# A minibinder for the Spo0A C-terminal domain

The target was the sporulation initiation factor Spo0A C-terminal domain-containing protein from Neglectibacter timonensis.

Target sequence: MTNSTGTAGGLLDRVAKHRTRIGYGYLETAVELVIRKGVFPAKGLMKLYGEIAEREKKSARTVSRDIARAVEDLWECGDVKLLQKLLDRQMISGTSPGETIFLLANYLSGGKIRLK

Starting binder sequence: GPPSEAELKRRYLAEQKALAERAEKATPEELRAIKKEAEAVLERYLKLYEEAGIEDFDFLATIEARVYNKINRLLAQ

Folding the sequences together gives this model.
Amino acid sequence: MTNSTGTAGGLLDRVAKHRTRIGYGYLETAVELVIRKGVFPAKGLMKLYGEIAEREKKSARTVSRDIARAVEDLWECGDVKLLQKLLDRQMISGTSPGETIFLLANYLSGGKIRLK
Amino acid sequence: GPPSEAELKRRYLAEQKALAERAEKATPEELRAIKKEAEAVLERYLKLYEEAGIEDFDFLATIEARVYNKINRLLAQ
């Protein structure tokens, strides 16, 4: 078994300061979908957001906005030191929504996410 | 001719930057209004992106998120 040692929800619970903002729920779902698919859709983010939007009865635009707000909050106010340690990265905060989704999904999957 | 994606990004950035600058000297009530203005600017440019067939929303959303979070910080002071 080479699966992740944690869940998206559990990781976000540990690192997000404003965890109850709706965008974190969408971010959690986005990460879970990428893990399930095993592939990050570099040019298909709108399709990913659309899947979430359909489930939540929102527009893909609303999902995109709320995820971006959560991602910005995560890197600005979250436990960035822990994130950098877990992700084995020394990158400066401000990572894009798409890049953040990939990094979290790849970590939680044990490095198994392919880029397409 | 119609504006390129690069021109749309420049115009969008200028509008959001102006809102962020206004927020620095704003009262709490003005901050709440600026937050709504920034959302409206985002919505307008998202429609322009859709009309132009541009599928990647992350740049527009990220810039609005920065203004949104800045305003929330100012309101928390």

All structures and binding outcomes here came from computation, and none was measured.

## The binder loop and the start of helix 3

Grafting E55I onto the starting design loosened its predicted grip on the target. In the binder's loop, E55 had packed against target M46, which the isoleucine only grazed. Nearby, binder D58 lost its hydrogen bonds to target Y49 and the G98 backbone. A greasier side chain did not bring closer contact with the methionine.

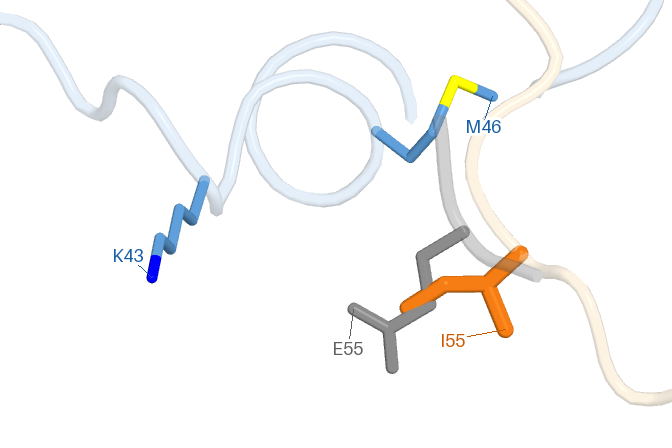
Close-up of E55I with target K43 and M46, showing the old side chain in gray, the new one in orange and target residues in blue. Each close-up shows one of several predicted models, with close polar atoms joined by dashes; the description keeps to bonds found in a majority of the models.

With A61Q, predicted binding suffered badly. Binder A61, on helix 3, had lain lightly against target S64, R65 and A68. Glutamine packed on S64 and hydrogen-bonded to it, but binder D58 again lost its bonds to target Y49 and G98. The long side chain may have needed more room than this spot offered.

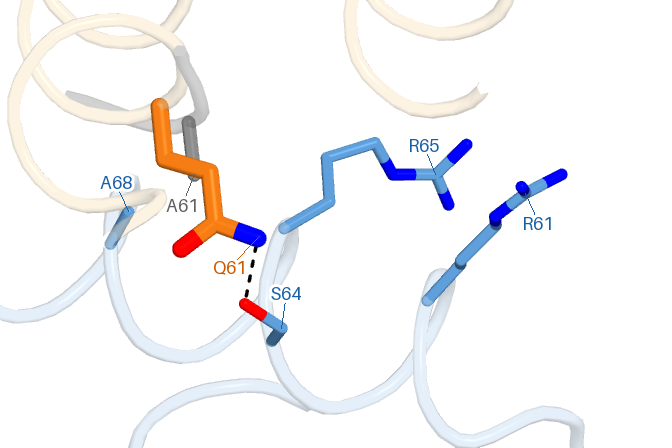
Close-up of A61Q with target R61, S64, R65 and A68.

Introducing E55K gave looser modelled binding. Like isoleucine, lysine hardly reached target M46, and the same hydrogen bonds from binder D58 disappeared. The mutants differed in charge yet fared alike, which suggested that the cost lay partly in disturbing the neighboring residues.

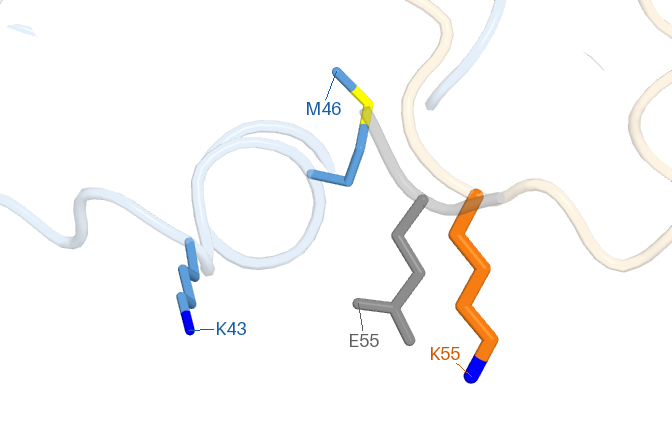
Close-up of E55K with target K43 and M46.

## Around target R65 and R69

Placing Y68S on the running best, still the starting design, greatly weakened its predicted hold. Binder Y68, on helix 3, had packed against target R69; with serine, the complex could not be modelled with confidence. An aromatic ring offers arginine a broad surface to lie on, which a small serine cannot supply.

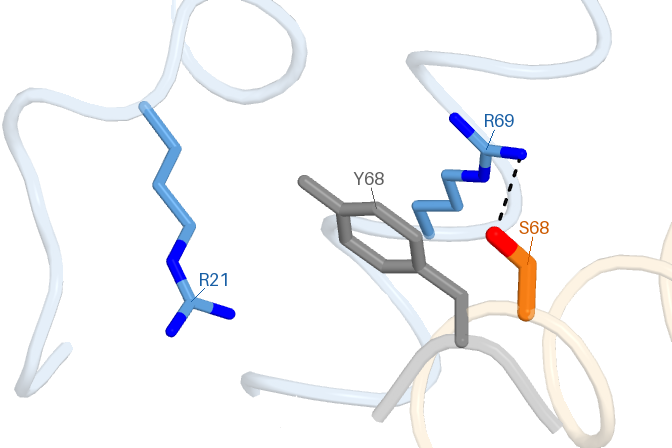
Close-up of Y68S with target R21 and R69.

As for Y68E, computed binding fell sharply. Glutamate could in principle have paired with target R69, but this mutant also yielded no dependable binding arrangement. Opposite charge was apparently no substitute for the tyrosine ring.

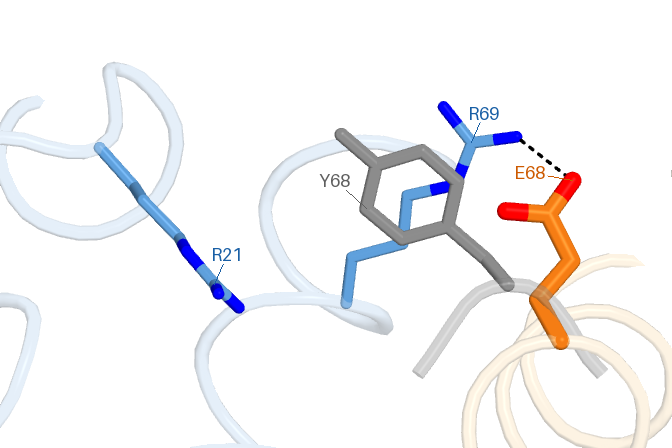
Close-up of Y68E with target R21 and R69.

The L42F replacement brought weaker predicted binding. On binder helix 2, L42 had packed against target R65, whereas phenylalanine found no lasting contact. Binder E43 gained a salt bridge to target R61, and binder D58 lost its hydrogen bond to target Y49. The rigid ring probably fitted the arginine's flank less well than leucine.

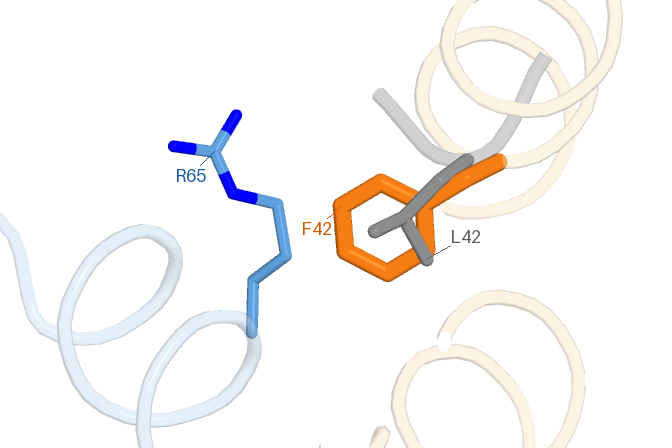
Close-up of L42F with target R65.

## Around target M46 and S64

Grafting E55H onto the running best left its predicted grip about the same, and the replacement was not kept. Histidine also only brushed target M46, so losing that packing could not alone explain the earlier mutants at this position. Here binder D58 kept its hydrogen bonds, which may account for the difference. Binder E43 gained a salt bridge to target R61, while binder F57 came off target S64.

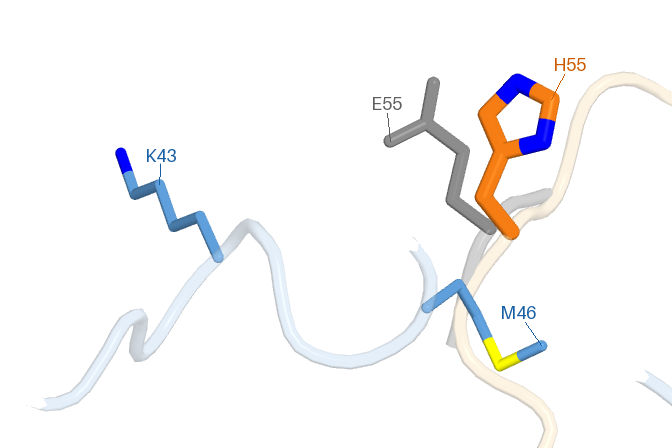
Close-up of E55H with target K43 and M46.

With D58N, modelled binding suffered. At the start of binder helix 3, D58 had hydrogen-bonded to target Y49 and the G98 backbone and packed on P97. Asparagine merely skimmed target L45, M46, Y49, S64 and P97. The side chains are similar in shape, so the loss plausibly reflected a need for the carboxylate's charge or its ability to accept hydrogen bonds.

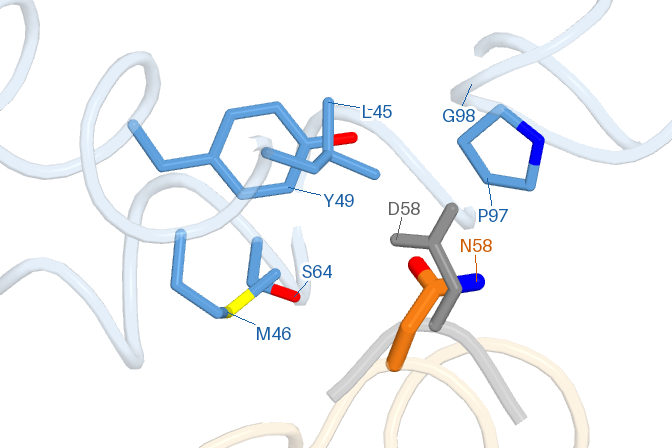
Close-up of D58N with target L45, M46, Y49, S64, P97 and G98.

Introducing A61T gave far tighter predicted binding, and this mutant became the running best. Where alanine had made only glancing contact, threonine hydrogen-bonded to target S64 and packed on S64 and R65. Binder D56 settled against target M46 and binder F57 against target A60, although binder D58 gave up its contacts with target Y49, P97 and G98. Glutamine had also bonded to S64, so the advantage probably came from threonine's compact shape, which could fill the gap without crowding it.

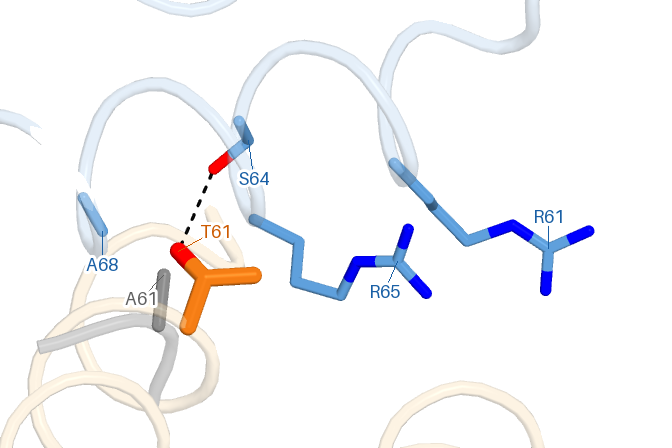
Close-up of A61T with target R61, S64, R65 and A68.

Adding D58M to the running best, now carrying A61T, loosened its computed grip. In this background, binder D58 packed on target M46. Methionine extended that packing to target L45 and Y49, but binder D56 lost its hold on M46. Broader hydrophobic contact did not pay, perhaps because methionine, like asparagine, lacked the negative charge that suits the start of a helix.

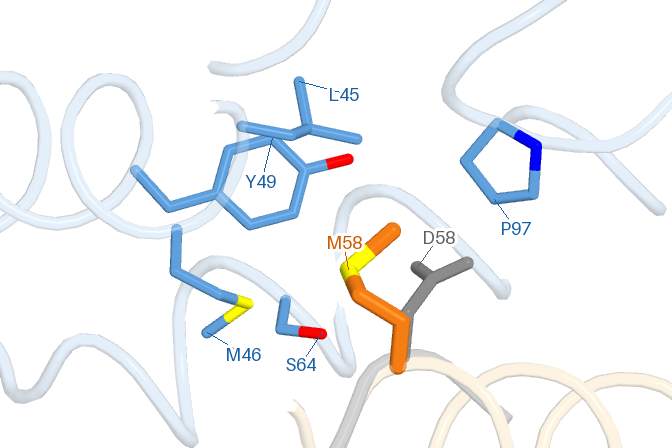
Close-up of D58M with target L45, M46, Y49, S64 and P97.

In the D56T mutant, predicted binding suffered heavily. The binder's loop aspartate had rested on target M46, and threonine made no consistent contact. Binder F57 also came away from target A60 and R61, and binder T61 lost its hydrogen bond to target S64. The spread of these losses suggested that D56 helped shape the turn into helix 3.

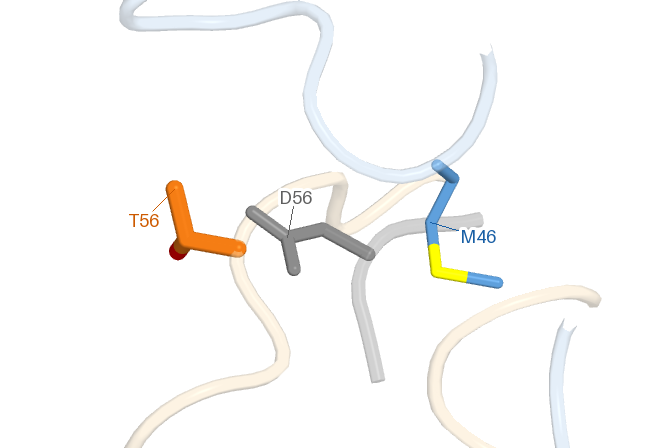
Close-up of D56T with target M46.

## Along binder helix 3

Introducing E64Y led to much looser modelled binding. Binder E64 had formed a salt bridge with target R69. Tyrosine packed on target R65 and R69 and hydrogen-bonded to R69, but could offer no charge pairing. Farther off, binder D56 left target M46, and binder F57 moved from target A60 and R61 to Y49. The bulky ring may have shifted the binder's seating.

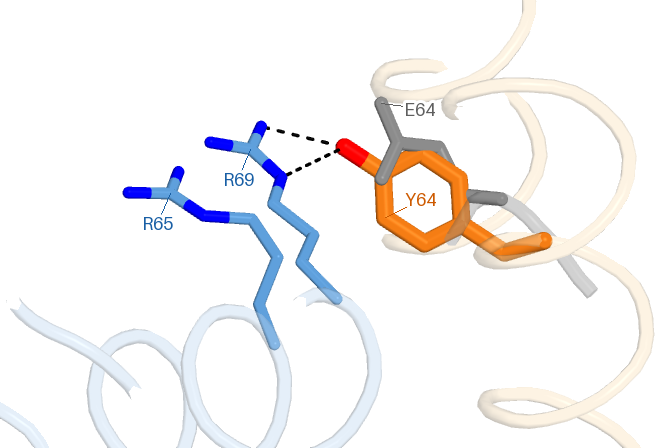
Close-up of E64Y with target R65 and R69.

Grafting N72D onto the running best improved its predicted grip, and the replacement was carried forward alongside A61T. Binder N72 had only just reached target R21, and aspartate made no persistent contact. Binder E39 lost a salt bridge to target R65, and binder N69 a hydrogen bond to target R21. The contacts did not explain the gain, though longer-range attraction to this arginine-rich surface was a possibility.

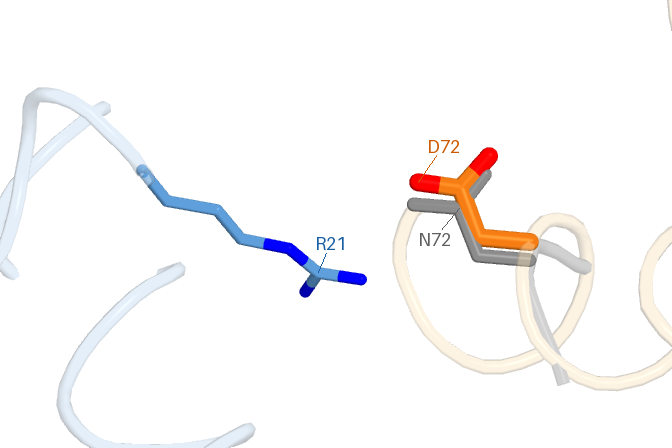
Close-up of N72D with target R21.

With Y68A, computed binding dropped steeply. Alanine still packed on target R69, but with only a methyl group in place of the ring. Binder K35 ended up near that like-charged arginine, and binder D56 and F57 lost their packing on target M46, A60 and R61. The tyrosine's bulk seemed to help position the whole binder.

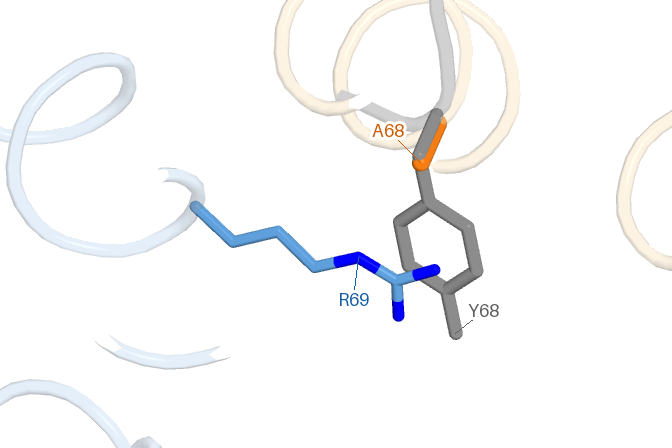
Close-up of Y68A with target R69.

The Y68K replacement produced far weaker predicted binding. Lysine also packed on target R69, but brought positive charge close to both R65 and R69. Binder E39 and E64 lost their salt bridges to target R69, with E64 turning to R65, and binder E50 lost its bridge to target R61. Repulsion probably compounded the loss of the ring.

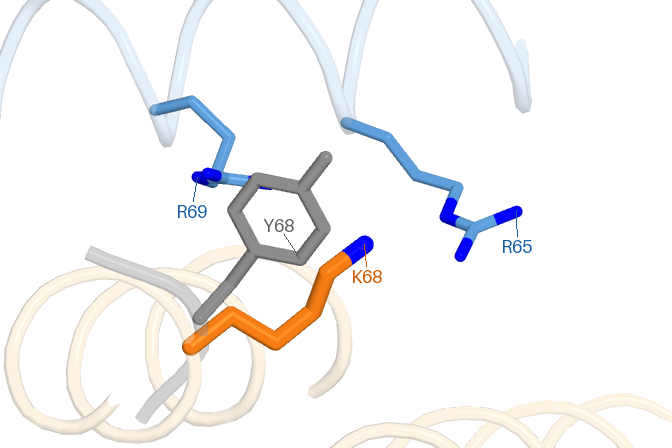
Close-up of Y68K with target R65 and R69.

Placing R66K on the running best left its modelled grip essentially unchanged, and it was not retained. In this background, binder R66 only grazed target E72 and G94, and lysine likewise brushed E72. Swapping one positive side chain for another at so lightly engaged a position appeared to matter little.

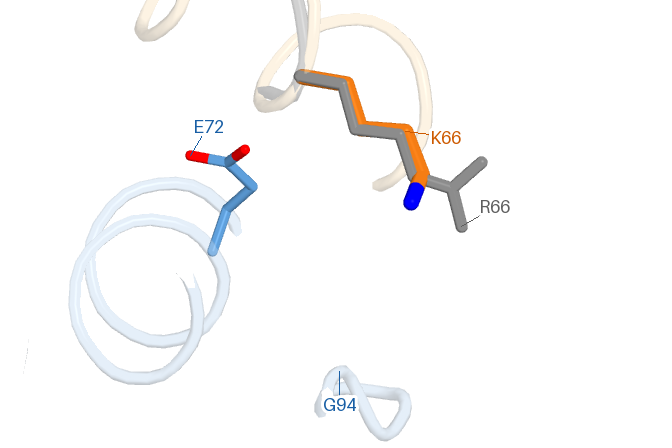
Close-up of R66K with target E72 and G94.

## The interface as a whole

The best design overall was A61T+N72D. It was predicted to bind far better than the starting design, and its interface was modelled with confidence.

Final binder sequence: GPPSEAELKRRYLAEQKALAERAEKATPEELRAIKKEAEAVLERYLKLYEEAGIEDFDFLTTIEARVYNKIDRLLAQ

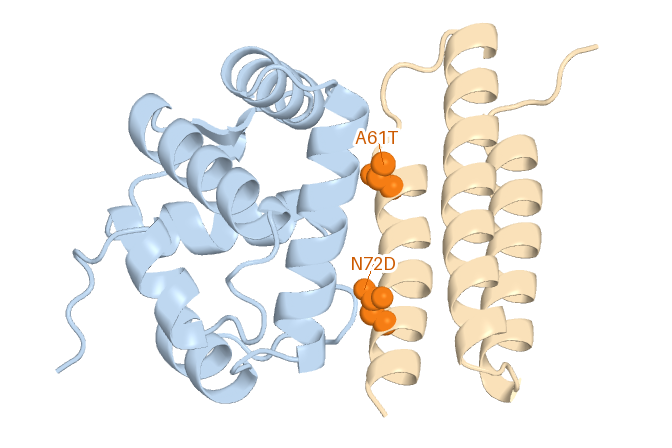
The whole final complex, with the target in pale blue, the binder in pale orange and the side chains that differ from the start as orange spheres.

The predictions favored a binder that met the target's arginines with both negative charge and packing. Binder E39 and E64 paired with target R69, while binder A65 and Y68 packed against it. Binder E50 paired with target R61, which binder L46 and F57 flanked, and binder L42 lay against target R65. Toward the end of helix 3, binder N69 and R73 engaged target E72.

Against target S64, the predictions favored a compact hydrogen-bonding side chain, threonine, at binder position 61. They also preferred aspartate at binder positions 56 and 58, beside target M46 and L45, and at 72, where the reason remained uncertain. Histidine at binder position 55 and lysine at 66 were tolerated without predicted gain.

On the binder, the predictions argued against replacing Y68 with small or charged residues, putting rings at 42 or 64, lengthening 61 to glutamine, and using isoleucine or lysine at 55. Extra local contact was a poor guide, since A61Q, D58M and E64Y all added some while losing contacts elsewhere, and each was predicted to bind less well.